Researcher: The target is a DUF35 domain-containing protein from Leptolyngbya sp. FACHB-36, possibly just one domain of it: MTEICPPSSFPNHRYDFGDSVVAVPISEGGTVEAIWHHDDHWRYHLRGLKQCSACWWCEDQLKPACPRCFAPWNSIAPCGSCGLSPDDLP

The starting binder is a nanobody, numbered sequentially along its chain: QVQLQESGGGLVQAGGSLRLSCAASGTISNILFEGWYRQAPGKERELVAGIFSDGGTIYADSVKSRFTISRDNAKNTVYLQMNSLKPEDTAVYYCAAHYLYKYLTEYWGQGTQVTVSS

Predicted complex (target, then binder):
């Protein structure tokens, strides 16, 4: 739970449209569908969440996720949950 | 603390227009974002358009140039003008609001049906 997002580096947002991420406060994975910059913070709207589906997330509330199973995953080694290899990404 | 009431849905032929309204009441300070979402049967709910507290707007690619979101601050009402409607736009449309801050606060309206016949 975060009332105020920490400042982020401008102009580069960490996540792009279509990225799979985990919204850490709710432990749910979703896909980035919108990005907005406000008050020195990048905020992200996610598709596929069951909770807080109208919420906007700060960068520090998100982690990269496996696009197949939405487990936390940084795409360097095979996904620890479902085994998806980085070499098999489209 | 916030109640959202949608109106303006209905049946319309392809190529037609509708204007949806979302009237907000209650404690409306600190709303960061007001958005329109839609859900067709068997599909996930998706963001259609939204307007931020600073006036910035966003649109899904599928509705860009056809839909326009606006806000009347005196009436605390957000509008979605939908032009050039297609059968693919058929869905229940929901208004939602997200507050700045803690405890993942969001509010939803009850939904209004939009049906576009070919």
């Amino acid at each position: 739970m975060t009332e105020i997002c920490p400042p982020s580096s401008f102009p580069n947002h960490r996540y792009d449209f279509g990225d799979s991420v985990v919204a850490v406060p709710i432990s749910e994975g979703g896909t980035v569908e919108a990005i907005w910059h406000h008050d020195d913070h990048w905020r992200y709207h996610l598709r596929g969440l069951k909770q807080c589906s109208a919420c906007w997330w700060c960068e520090d509330q998100l982690k990269p996720a496996c696009p197949r199973c939405f487990a936390p995953w940084n795409s360097i080694a095979p996904c620890g949950s479902c085994g998806l290899s980085p070499d098999d990404l489209p | 603390q916030v109640q959202l009431q949608e109106s303006g849905g209905g049946l319309v032929q392809a190529g037609g227009s509708l204007r949806l309204s979302c009237a907000a009441s209650g404690t409306i300070s600190n709303i960061l974002f007001e958005g329109w979402y839609r859900q067709a049967p068997g599909k996930e709910r998706e963001l259609v358009a939204g307007i931020f507290s600073d006036g910035g707007t966003i649109y899904a690619d599928s509705v860009k140039s056809r839909f326009t979101i606006s806000r009347d601050n005196a009436k605390n009402t957000v509008y979605l003008q939908m032009n050039s409607l297609k059968p693919e736009d058929t869905a229940v449309y929901y208004c939602a609001a997200h507050y700045l801050y803690k405890y993942l606060t969001e509010y939803w309206g009850q939904g209004t049906q939009v049906t576009v016949s070919s």

Where does it sit?

Modeller: On target strands carrying Trp36, His38, Arg43 and His45, and on nearby loops, especially Cys52 to Trp57. The nanobody's CDR1 and CDR2 lie against the strands and target Trp56, while CDR3 follows the loop. Framework residues join in, with binder Tyr37 hydrogen bonding to target His45. Every structure and every effect on binding here is computed by a prediction model, not measured.

Researcher: Call the best design so far the parent. What happens with phenylalanine in place of Leu100, in CDR3?

Modeller: Predicted binding is about the same. The leucine only grazes target Arg43, whereas the ring rests on target Glu3. Binder Leu104 meanwhile loses touch with target Trp57, so the gain and loss may cancel. The parent stays.

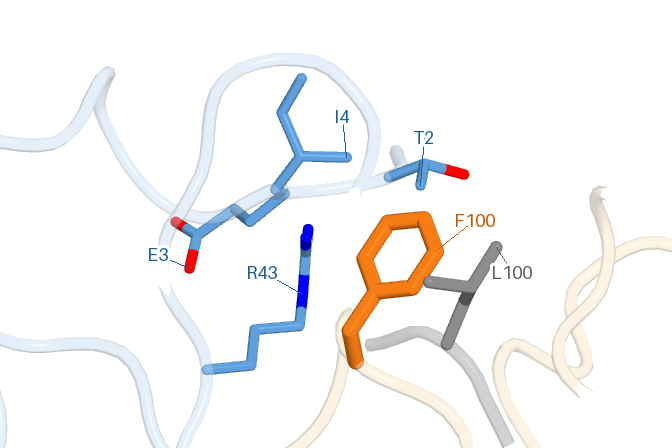
Phenylalanine in place of Leu100 near target Glu3 and Arg43, with the old side chain gray, the new one orange and target residues blue. Only one of the repeated predictions is pictured each time, with dashes for its possible hydrogen bonds; some don't hold up in repeat predictions, and the text doesn't count them.

Researcher: And tyrosine in place of Phe33 in CDR1, with leucine in place of Ala96 in CDR3?

Modeller: That mutant is predicted to bind worse, and is dropped. In the parent, Phe33 lies against target Trp56 and Ala96 just brushes target Ala54. The mutant has no reliable placement, so whether the added hydroxyl or the bulkier leucine is responsible remains open.

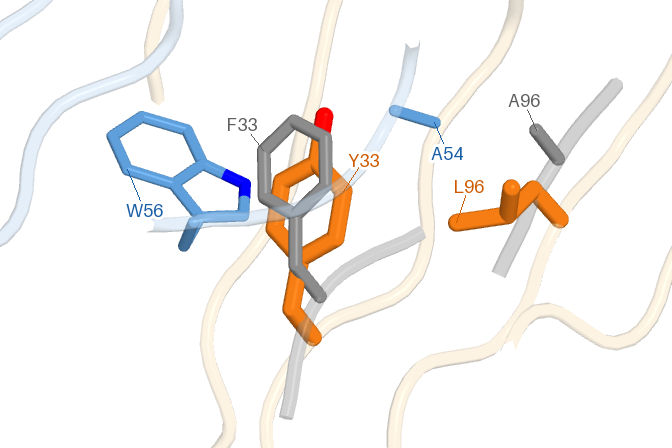
Tyrosine in place of Phe33 and leucine in place of Ala96, with target Ala54 and Trp56.

Researcher: What about phenylalanine in place of Leu32 in CDR1, and valine in place of Ile58 in CDR2?

Modeller: Predicted affinity hardly moves. Position 32 keeps target Arg43 but exchanges Trp36 for His38 and Trp56. Position 58 shifts from target Trp56 to Trp36, and binder Leu100 settles onto target Arg43. The same tryptophans are covered by different residues, apparently to little advantage, so the parent stands.

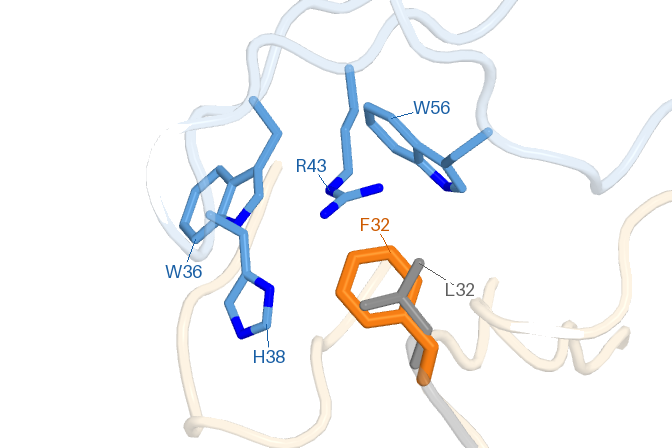
Phenylalanine in place of Leu32, with target Trp36, His38, Arg43 and Trp56.

Researcher: Within CDR3, how do asparagine in place of Tyr101 and lysine in place of Glu106 fare?

Modeller: Predicted binding is much weaker, and neither is kept. The parent's Tyr101 leans on target Glu3, while Glu106 hydrogen bonds to the target backbone at Cys52, Ser53 and Ala54. A carboxylate can accept bonds from backbone NH groups and lysine's amine cannot. That is a plausible cause, but the tyrosine ring goes too, and the mutant's position is uncertain.

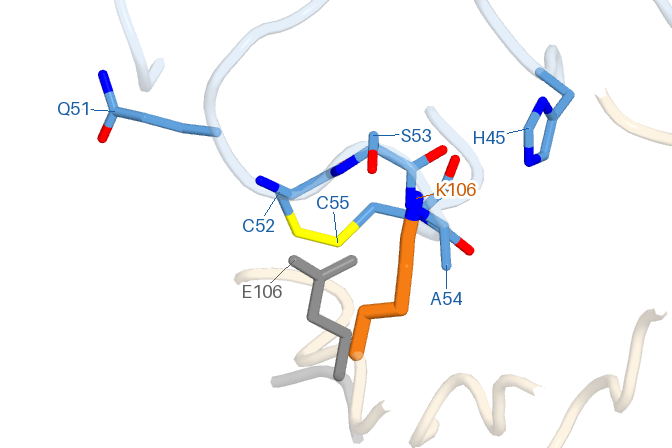
Lysine in place of Glu106, overlaid on the parent's pose beside target Cys52, Ser53 and Ala54.

Researcher: Take serine in place of Asp54 in CDR2, with asparagine in place of Thr105 in CDR3.

Modeller: The pair is predicted to weaken binding, so the parent remains. Asp54 sits against target His38, and Thr105 has no consistent partner. Serine has less reach and no charge, which could matter, but without a dependable mutant structure the two effects cannot be separated.

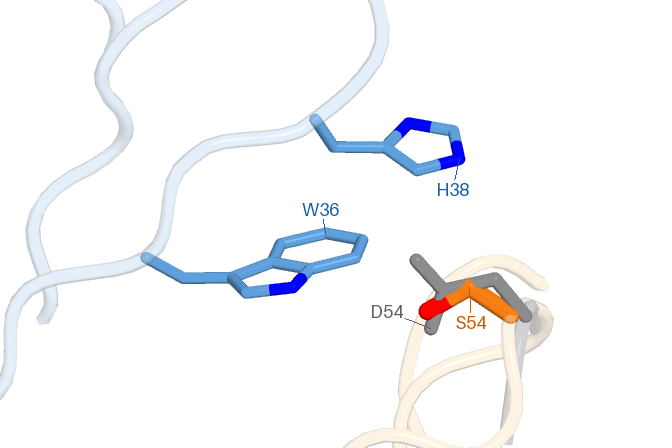
Serine in place of Asp54, overlaid on the parent's pose near target Trp36 and His38.

Researcher: Does threonine in place of Ile28, in CDR1, do anything?

Modeller: It makes no real difference to predicted binding. Neither side chain holds a contact with the target, which probably explains why a more polar residue is tolerated. Ile28 stays.

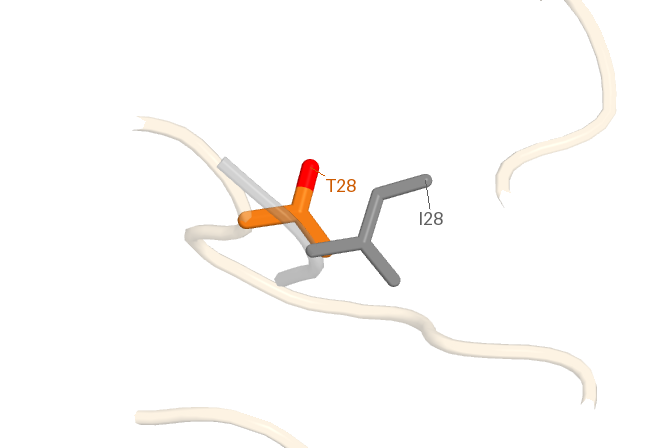
Threonine in place of Ile28, with no target residue near enough to show.

Researcher: And tryptophan in place of Phe33?

Modeller: Predicted binding is stronger, and this mutant becomes the parent. Both rings lie against target Trp56, so the partner is unchanged. The larger indole presumably covers that aromatic surface more fully, and here the gain belongs to a single substitution.

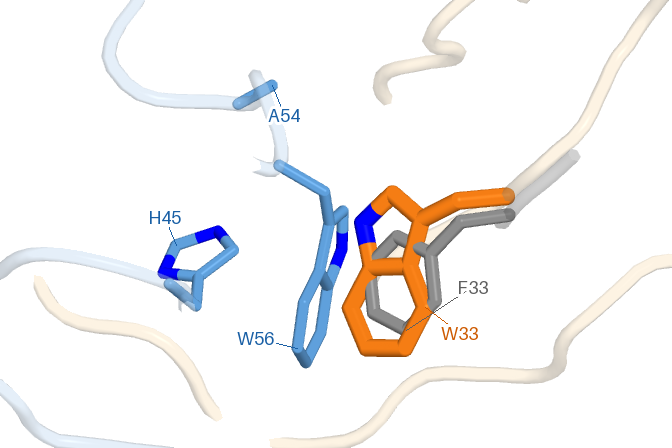
Tryptophan in place of Phe33, with target His45, Ala54 and Trp56.

Researcher: What comes of aspartate in place of Leu32, together with phenylalanine in place of Leu100?

Modeller: Predicted affinity rises, and both are carried forward. In the parent, Leu32 only skims target Arg43 and Trp56, and Leu100 skims target Glu3 and Arg43. Now Asp32 has no lasting contact, while Phe100 presses against Arg43 and Trp56, a natural setting for a flat ring. Binder Trp33 also gains target His45, binder His98 gains target Ala54, and binder Tyr101 hydrogen bonds to target Arg43.

Researcher: Why would Phe100 behave differently from before?

Modeller: It now has Asp32 and Trp33 for company. Removing Leu32 may free room for the ring, but Asp32 is never tested alone, so the credit goes to the combination.

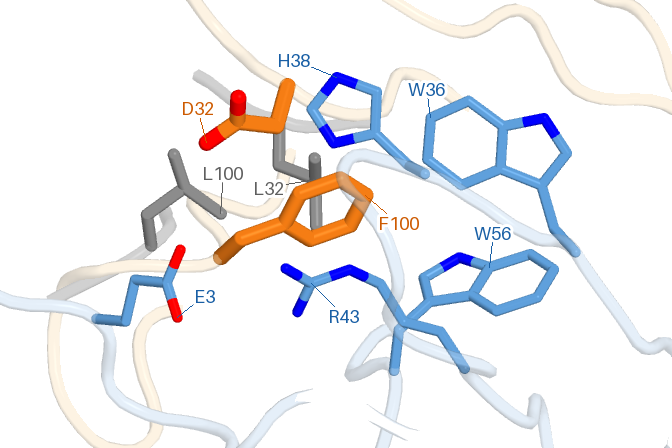
Phenylalanine in place of Leu100 and aspartate in place of Leu32, with target Trp36, His38, Arg43 and Trp56.

Researcher: How about methionine in place of Phe52 in CDR2, and serine in place of Thr105?

Modeller: This is a better predicted binder and takes over as parent. Met52 touches target Trp36 and Trp56 just as the phenylalanine does, and position 105 remains at the fringe of target Cys52 and Cys55. Binder Glu106 even loses its bond to the backbone of target Ala54. Flexible methionine might fit the two indoles more closely, but the contacts don't explain the gain or assign it to either substitution.

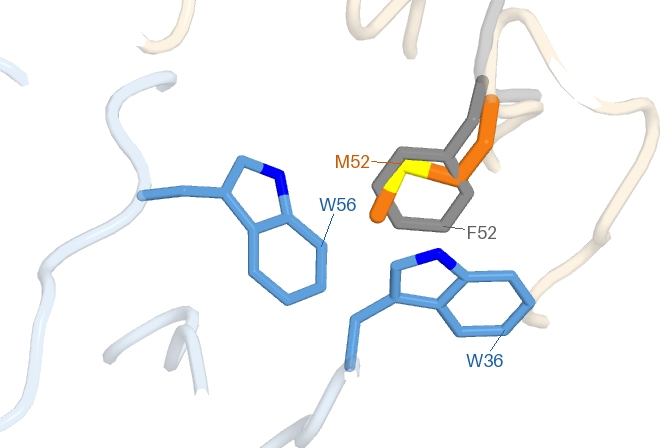
Methionine in place of Phe52, with target Trp36 and Trp56.

Researcher: What does glutamine in place of Glu106 do?

Modeller: Predicted affinity holds level, and the parent keeps its glutamate. Glu106 bonds to the target backbone at Cys52 and Ser53, and glutamine does so at Ser53 and Ala54, with both resting on Cys52. Hydrogen bonding to this loop therefore seems not to require a negative charge.

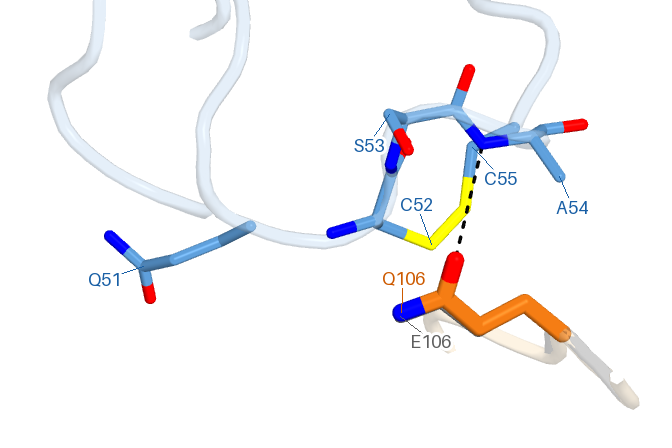
Glutamine in place of Glu106, beside target Cys52, Ser53 and Ala54.

Researcher: Consider asparagine in place of Asp54 and arginine in place of Phe100.

Modeller: Predicted affinity falls sharply, and the mutant is set aside. Position 54 only grazes target Trp36 either way. Arg100 forms a salt bridge with target Asp39 but abandons the ring's contacts with target His38, Arg43 and Trp56. Binder Asp32 gains target Trp36 and a salt bridge to Arg43, and binder Tyr101 reaches target Glu3. However, binder Met52 slips off target Trp56, and binder His98 loses both target Ala54 and its bond to the Trp56 backbone. The new ion pairs seem a poor exchange for the hold around Trp56, though the asparagine may contribute.

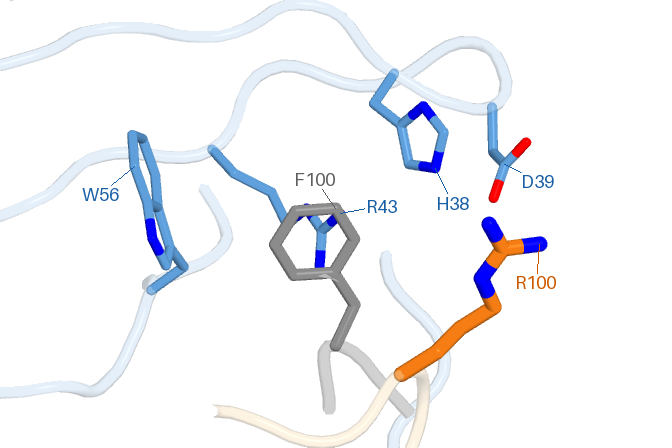
Arginine in place of Phe100, with target His38, Asp39, Arg43 and Trp56.

Researcher: And leucine in place of Trp33?

Modeller: It is predicted to bind far worse, so Trp33 stays. The indole spans target His45 and Trp56, whereas the leucine mutant cannot be placed with any confidence. Hydrophobicity alone appears insufficient, and a broad, flat face may be what counts.

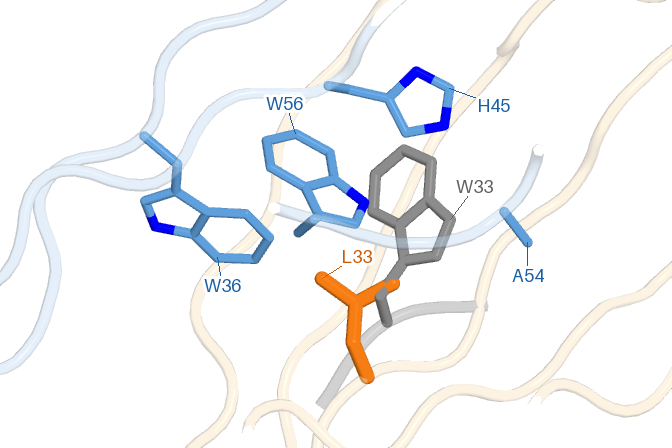
Leucine in place of Trp33, with target Trp36, His45, Ala54 and Trp56.

Researcher: What about valine in place of Tyr103, in CDR3?

Modeller: Predicted binding is essentially unchanged, as is the choice of parent. The tyrosine lies on target Glu3 and Pro25, while valine merely brushes target Ile4. Those peripheral ring contacts apparently add little.

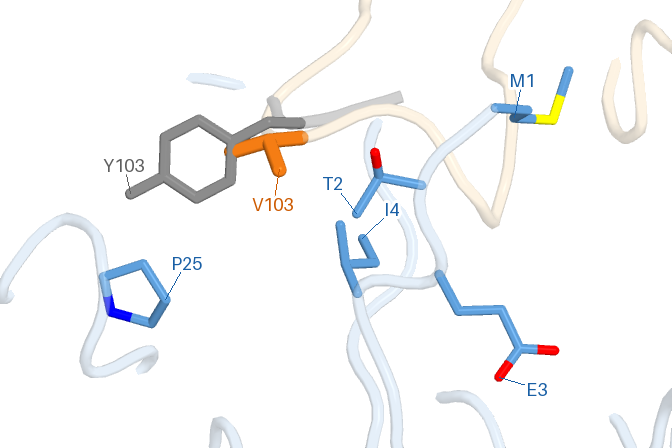
Valine in place of Tyr103, with target Glu3, Ile4 and Pro25.

Researcher: Suppose we have asparagine in place of Asp32 and phenylalanine in place of Glu106.

Modeller: That is a much poorer predicted binder, and it goes no further. The parent's Asp32 has only a glancing contact with target His38, while Glu106 bonds to the backbone of target Cys52 and Ser53. Phenylalanine's side chain cannot make those bonds, which fits the lysine and glutamine results. Still, no trustworthy pose emerges, and position 32 changes too.

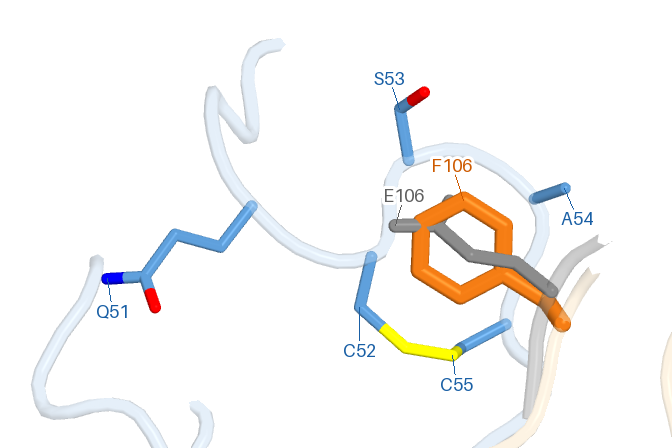
Phenylalanine in place of Glu106, with the target loop from Gln51 to Cys55.

Researcher: How does methionine in place of Asp54 go with tryptophan in place of Leu104, in CDR3?

Modeller: Together they are predicted to weaken binding greatly, and the parent is retained. Position 54 trades a faint contact with target Trp36 for one with His38. Leu104 nestles among target Ile26, Cys52 and Trp57, but tryptophan leaves them for Pro25, suggesting it is too large for the niche. Binder Leu47 also loses target His45. New contacts from binder Phe100 to target Trp36, binder Tyr103 to target Gln61 and binder Glu106 to the target Ala54 backbone apparently fail to compensate. The methionine could share the blame.

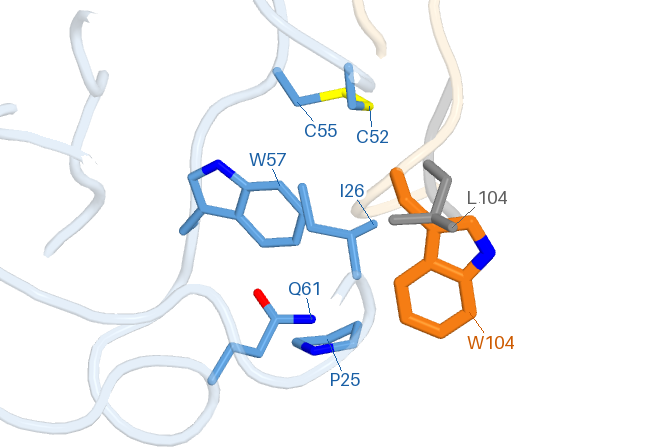
Tryptophan in place of Leu104, with target Pro25, Ile26, Cys52 and Trp57.

Researcher: And valine in place of Trp33, with histidine in place of Tyr103?

Modeller: Predicted binding is weaker, so both are discarded. Val33 keeps target Trp56 but loses His45, and His103 loses target Glu3 and only grazes Pro25. Binder Ile58 and His98 let go of target Ala34 and Ala54 respectively, although binder Glu106 regains its bond to the Ala54 backbone. Since position 103 tolerates valine, the missing indole is the likelier cause. The loss is smaller than with Leu33, though, so size alone cannot explain this position.

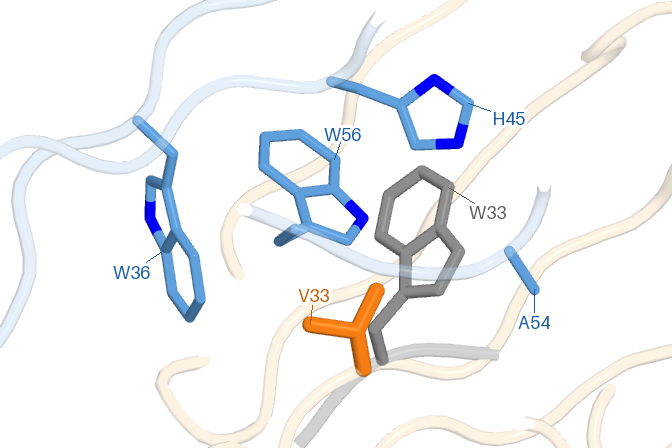
Valine in place of Trp33, with target Trp36, His45, Ala54 and Trp56.

Researcher: Which design comes out best overall?

Modeller: The parent carrying Asp32, Trp33, Met52, Phe100 and Ser105. It is predicted to bind far better than the starting nanobody, with moderate confidence in its modelled interface. Its sequence is: QVQLQESGGGLVQAGGSLRLSCAASGTISNIDWEGWYRQAPGKERELVAGIMSDGGTIYADSVKSRFTISRDNAKNTVYLQMNSLKPEDTAVYYCAAHYFYKYLSEYWGQGTQVTVSS

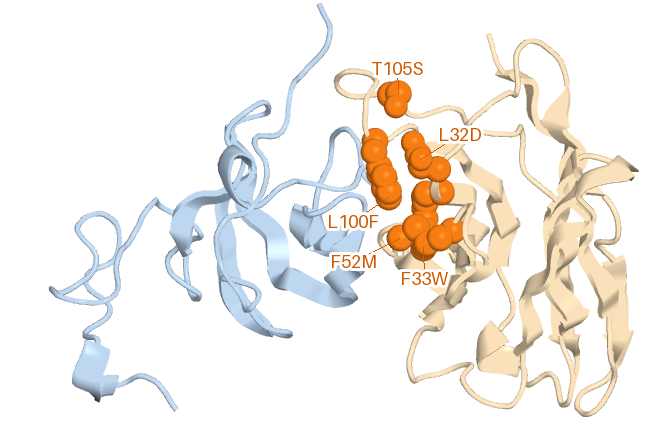
The final complex, with the target pale blue, the binder pale orange and side chains that differ from the start as orange spheres.

Researcher: So what does this target want from a binder?

Modeller: The predictions favor surrounding target Trp56, here with binder Trp33, Met52, Ile58, His98 and Phe100. Tryptophan at 33 has the clearest support. Methionine at 52 and an aromatic ring at 100 are favored within their pairs, alongside Ser105 and Asp32. Binder Tyr101 hydrogen bonds to target Asp39 and Arg43, and framework Tyr37 and Leu47 hold target His45, though those two are never varied.

Along the target's Cys52 loop, the predictions favor a hydrogen bond acceptor at binder position 106, glutamate or glutamine, and probably a leucine-sized hydrophobe at 104. Binder positions 28 and 103 look tolerant. They argue against aliphatic residues at 33 and, less firmly because these come in pairs, against arginine at 100, tryptophan at 104, lysine or phenylalanine at 106, and replacing Asp54.